# A nanobody against translation initiation factor IF-3

The binder covered a patch of bacterial translation initiation factor IF-3 where a helical stretch lies beside strands and a short loop. This surface mixed leucine and isoleucine side chains with exposed glycines, small polar residues and positively charged arginines. The binder was a 113-residue nanobody (VHH), numbered here sequentially along its chain and not by an antibody scheme. All structures were modelled, so every effect on binding is a prediction, not a measurement.

Target sequence: MKKKSTTPINNKIYAKEVMLIGSNGEKLGLLSIDEALEEAQKNNLDLVQVSPSDAQPVVCKLLDFGKFQFEKKKSTGGTKKPKKQSLKEIKFRPTTDIGDYNIKLKKIKSFINDGDKTKISVRFRGREILNSNLGLELLNRLRDDLQDIAQVDQEPSLEGRQLLMVLSQIRKK

Starting nanobody: DVQLVESGGGLVQPGGSLRLSCAASESIVATSFMAWYRQGPGEQRELVAVIFEDGETYYADSVKGRFTISRDNAKNMVYLLMSNLRPEDTAVYYCNRLLKGPWGQGTQVTVSS

In the starting model, the nanobody's CDR3 placed Leu98 and Leu99 between the target's helix and strands. Phe33 of CDR1 and Phe52 of CDR2 lay against the target's Arg161, which also formed salt bridges with the binder's Asp54 and Glu56. The binder's Tyr58 and Leu47 met the start of the helix, where Asp61 paired with the target's Arg127. Each variant was made from the current lead, initially the starting design, and compared with it.

## The helical face and the neighbouring strand

The CDR3 substitution L99I underperformed the starting design in silico by a wide margin. Leu99 had rested against the target's Ser132, Asn133 and Leu163, but the isoleucine variant could not be placed reliably. Isoleucine is as large and nonpolar as leucine but branches closer to the backbone, which suggested a site sensitive to shape.

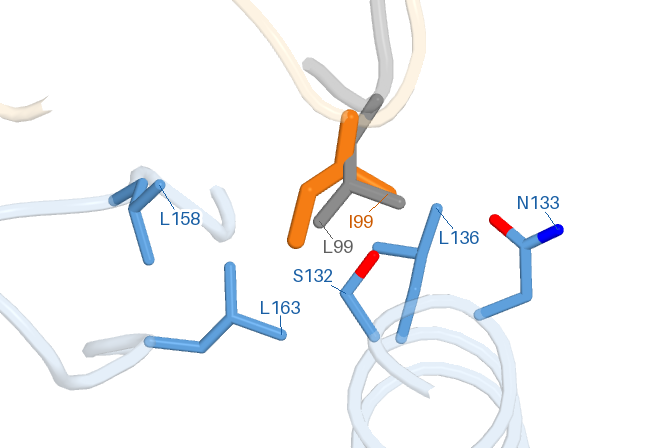
L99I near the target's Ser132, Asn133, Leu136, Leu158 and Leu163, with the old side chain in gray, the new one in orange and target residues in blue. Throughout, dashed lines are the polar contacts of just the one model drawn; the discussion ignores those that don't recur across predictions.

Y58W, in CDR2, also underperformed heavily in silico. Tyr58 had lain across the target's Gly126, Arg127, Ile129 and Leu130, and with tryptophan the model settled on no trustworthy arrangement. The larger double ring may have been too bulky for this stretch.

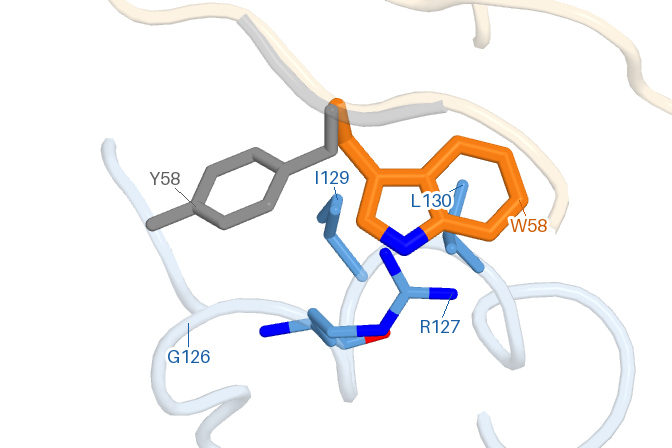
Y58W laid onto the earlier design's pose, with the target's Gly126, Arg127, Ile129 and Leu130.

With Y58D, the design again fell far below the current lead in silico. The tyrosine's contacts gave way to an uncertain binding mode. Although the target has arginines nearby, aspartate is short and offers little nonpolar surface, so it was probably a poor cover for Ile129 and Leu130.

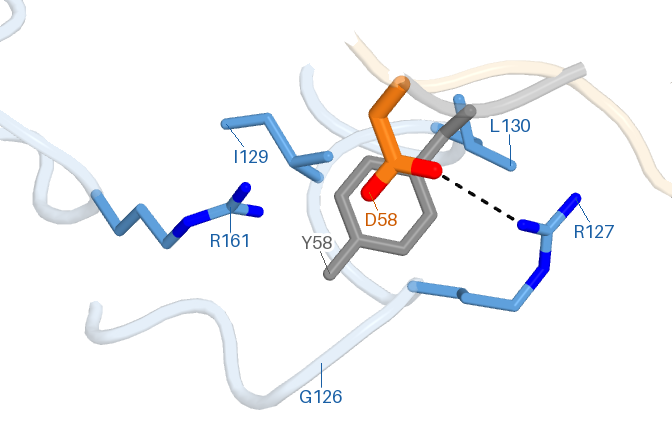
Y58D with the target's Gly126, Arg127, Ile129, Leu130 and Arg161.

In CDR1, F33W underperformed in silico. Phe33 had touched the target's Leu158, Gly160 and Arg161, whereas the tryptophan variant had no dependable placement. Crowding against the strand and loop was a plausible cause, though there were no new contacts to check it against.

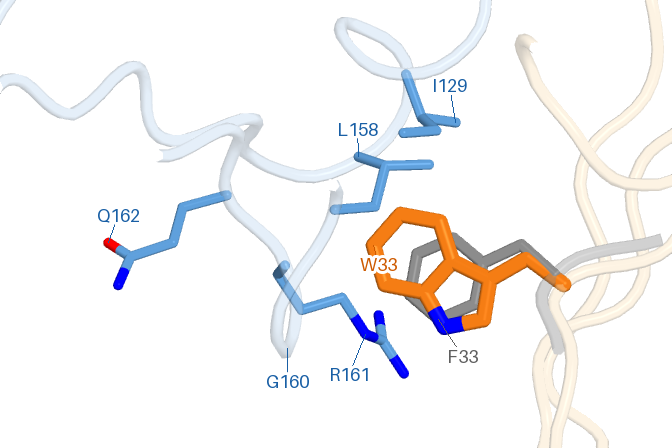
F33W beside the target's Ile129, Leu158, Gly160, Arg161 and Gln162.

L99H produced a large in silico drop from the current lead. Leucine's fit against the target's Ser132, Asn133 and Leu163 was replaced by a complex too uncertain to interpret. A flat, polar imidazole may have been a poor match for the space that leucine filled.

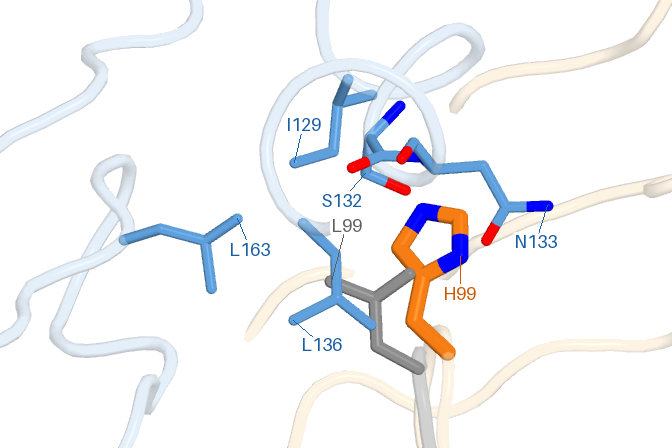
L99H laid onto the earlier design's pose, with the target's Ile129, Ser132, Asn133, Leu136 and Leu163.

The CDR2 variant Y59F performed about level with the current lead in silico. Both tyrosine and phenylalanine hydrogen-bonded to the target's Arg127 through their backbone, so removing the hydroxyl apparently cost nothing. The starting design remained the lead.

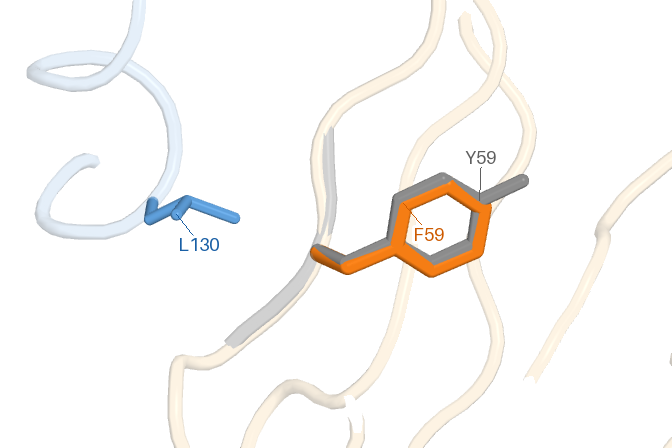
Y59F, with the old binder laid onto the new pose and the target's Leu130 drawn.

## The strand and the Gly160–Arg161 loop

F33L outperformed the starting design in silico and became the current lead. Phenylalanine had contacted the target's Leu158, Gly160 and Arg161, while leucine kept Leu158, left the loop residues and reached Ile129. Taken with the tryptophan result, this suggested that a smaller aliphatic side chain fitted between helix and strand more comfortably than a ring.

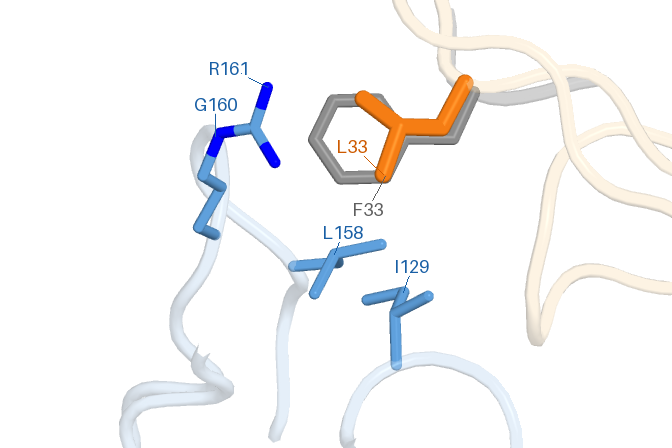
F33L with the target's Ile129, Leu158, Gly160 and Arg161.

Added to that design, F52L outperformed it in silico and was carried forward. The CDR2 phenylalanine had touched the target's Ile129 and Arg161, and leucine retained only Arg161. A lost contact does not itself explain a gain. Possibly the reduced bulk eased the fit while still giving arginine's hydrocarbon stem a nonpolar neighbour.

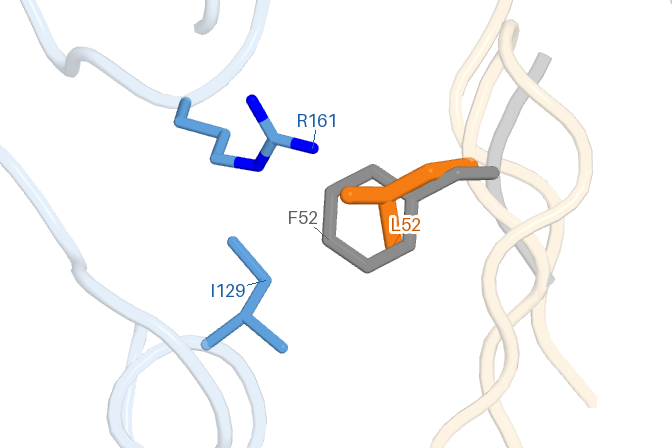
F52L beside the target's Ile129 and Arg161.

L33V outperformed the double leucine design in silico, taking over as the current lead. In that design Leu33 had contacted the target's Ile129, Leu158 and Gly160, and valine kept Leu158 and Gly160.

CDR2 contacts shifted as well. The binder's Glu53 gained a hydrogen bond to the backbone of Gly160, and Tyr58 now both leaned on Arg161 and hydrogen-bonded to it, while Asp54 lost its salt bridge to that arginine. The shorter side chain may have allowed CDR2 to settle better against the target's loop.

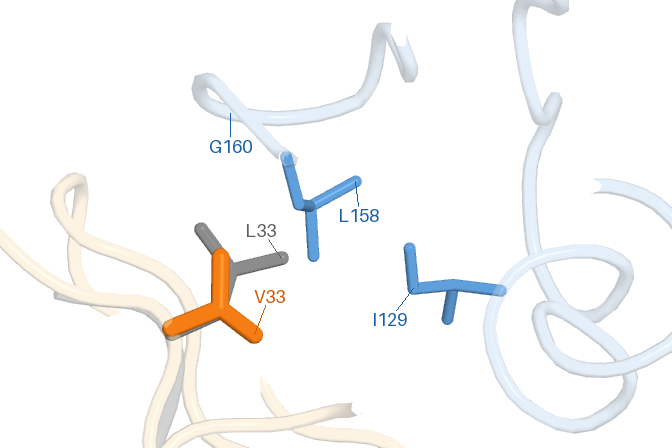
L33V with the target's Ile129, Leu158 and Gly160.

## CDR3 on the helix and CDR2 around the arginines

L99H, now made on the lead carrying Val33 and Leu52, underperformed in silico. Histidine kept leucine's contacts with the target's Ser132 and Asn133, hydrogen-bonded to Ser132 and touched Leu136, but lost Leu163. The new polar bond evidently did not make up for giving up leucine's nonpolar fit toward the strand.

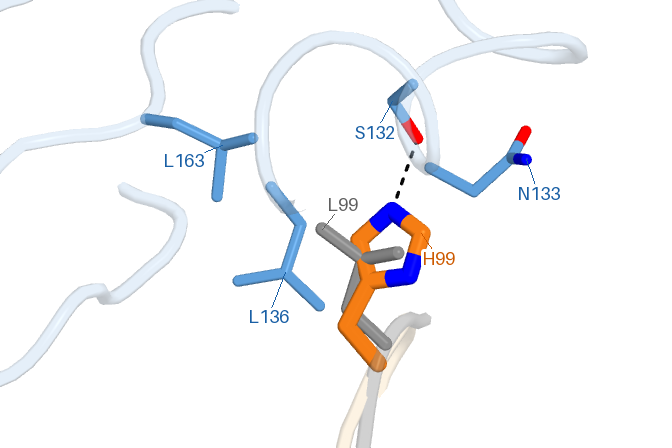
L99H among the target's Ser132, Asn133, Leu136 and Leu163.

Y58E roughly matched the current lead in silico and was not adopted. Glutamate preserved tyrosine's contacts with the target's Arg127, Ile129 and Leu130, lost Gly126, and replaced the hydrogen bond and packing at Arg161 with a salt bridge. The binder's Leu52 also picked up Gly160.

Glutamate's extra methylene may have let it cover the helix and reach the arginine where aspartate could not. The two acids were tried in different backgrounds, however, so length was not isolated as the cause.

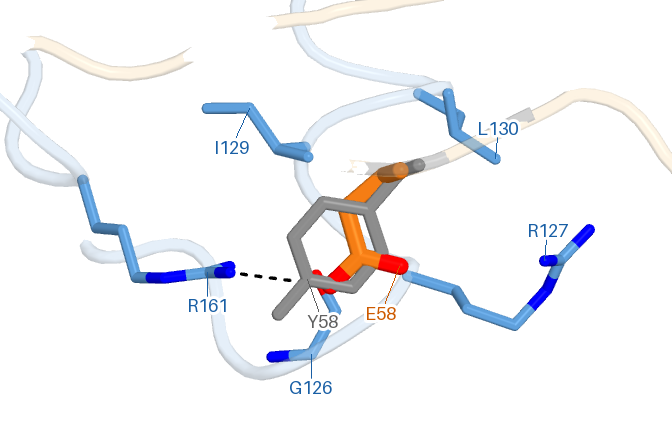
Y58E with the target's Gly126, Arg127, Ile129, Leu130 and Arg161.

The L52D variant underperformed in silico. Aspartate turned leucine's packing against the target's Arg161 into a salt bridge, and the binder's Val50 gained contact with Ile129. However, Glu56 lost its own salt bridge to Arg161, Tyr58 lost its hydrogen bond to it, and Glu53 no longer bonded to the Gly160 backbone. Another acid in an already acidic CDR2 seemed to compete for the arginine and disturb the surrounding network.

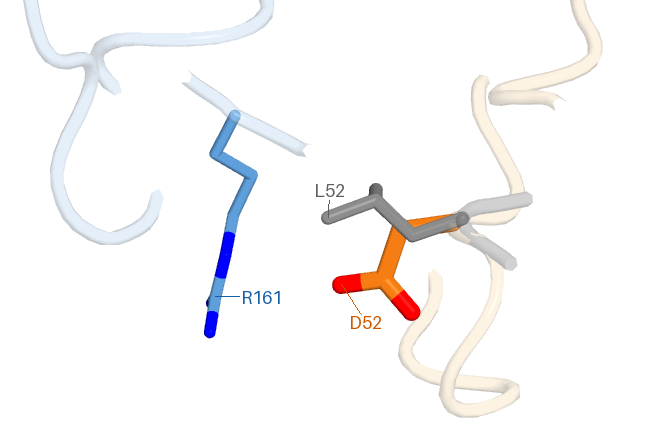
L52D next to the target's Arg161.

On the Val33 and Leu52 background, L99I underperformed the current lead in silico. Isoleucine retained the target's Ser132 and Leu163, added Leu136 and Leu158, and lost Asn133, while the binder's Leu98 gained Ser132. The added nonpolar contacts did not account for the decline, but the loss of Asn133 was consistent with the different branching seating the side chain less well along the helix.

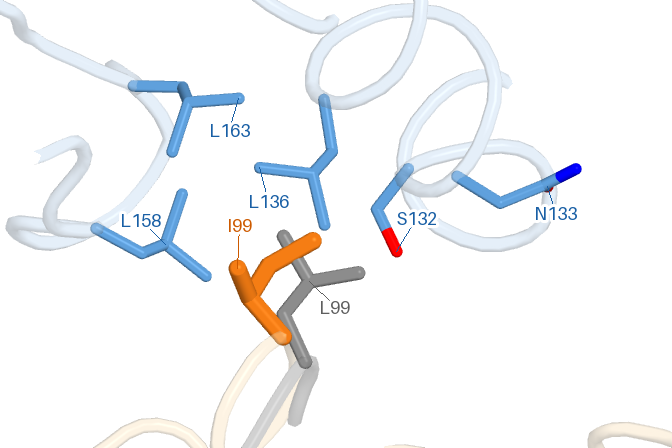
L99I with the target's Ser132, Asn133, Leu136, Leu158 and Leu163.

Y59E left in silico performance essentially unchanged, and the lead kept its tyrosine. The backbone hydrogen bond to the target's Arg127 survived, as it had with phenylalanine. Elsewhere, the binder's Asp54 regained its salt bridge to Arg161 and Tyr58 lost its hydrogen bond and packing there, suggesting that these ways of engaging the arginine were of similar value.

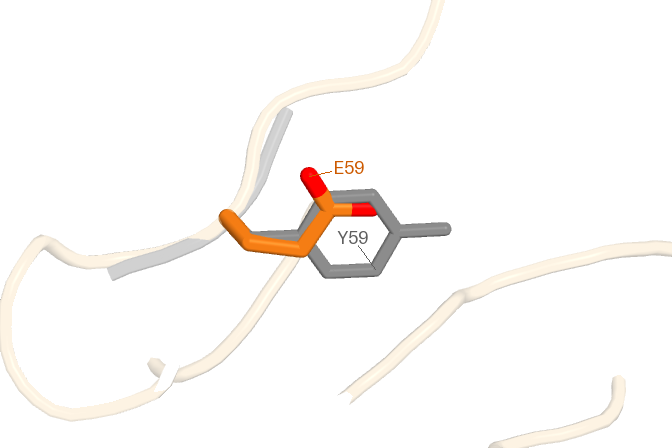
Y59E, with no target residue close enough to be drawn.

L99G severely underperformed the current lead in silico. Glycine removed the side chain that had met the target's Ser132, Asn133 and Leu163, and the model no longer found a convincing complex. An unfilled space and a more flexible CDR3 could both have contributed.

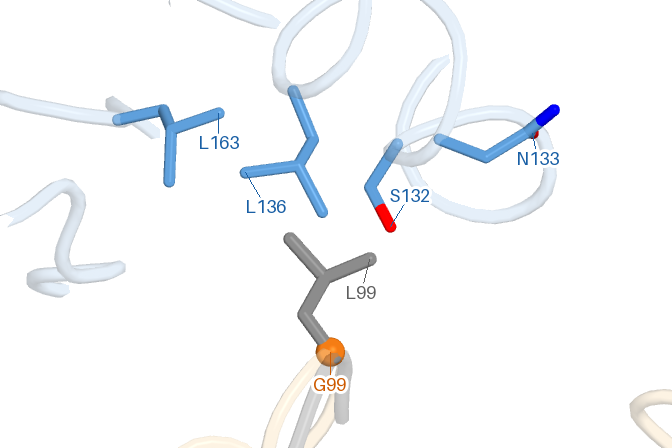
L99G near the target's Ser132, Asn133, Leu136 and Leu163.

## The resulting complex

The best design overall was the L33V variant, which differed from the start by F33V and F52L. It outperformed the starting nanobody by a large margin in silico, although its predicted interface was only moderately certain.

Final nanobody: DVQLVESGGGLVQPGGSLRLSCAASESIVATSVMAWYRQGPGEQRELVAVILEDGETYYADSVKGRFTISRDNAKNMVYLLMSNLRPEDTAVYYCNRLLKGPWGQGTQVTVSS

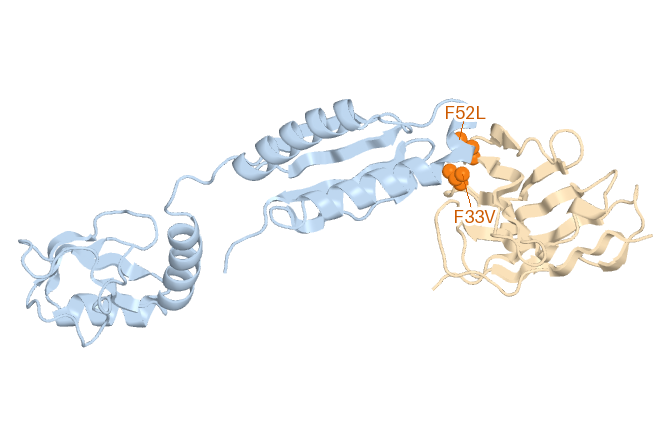
The whole final complex, with the target in pale blue, the binder in pale orange and the side chains that differ from the start as orange spheres.

## What the IF-3 surface wants from a binder

Against the target's Ser132, Asn133 and Leu163, the predictions favored leucine at binder position 99. Isoleucine, histidine and glycine all did worse, so both shape and nonpolar bulk appeared to matter.

Beside the strand and loop, they favored compact aliphatic side chains: valine at position 33 against Leu158 and Gly160, and leucine at position 52 against Arg161. That arginine was further held by the binder's Glu56 and Tyr58, with Glu53 bonding to the neighbouring Gly160 backbone.

Position 58 appeared to need a side chain that could lie along the target's Arg127, Ile129 and Leu130, with tyrosine and glutamate about equal in the improved background. Position 59 contributed through its backbone and tolerated both replacements tried.

The binder's Leu47 and Val50 on Leu130, Leu98 on Ile129 and Leu158, and Asp61 paired with Arg127 completed the modelled interface. None was varied, nor was Lys64, whose positive charge sat close to Arg127.

The predictions argued against aromatic rings at position 33, phenylalanine or aspartate at 52, and tryptophan or aspartate at 58. They also disfavored adding a salt bridge or hydrogen bond at the expense of a well-fitted leucine.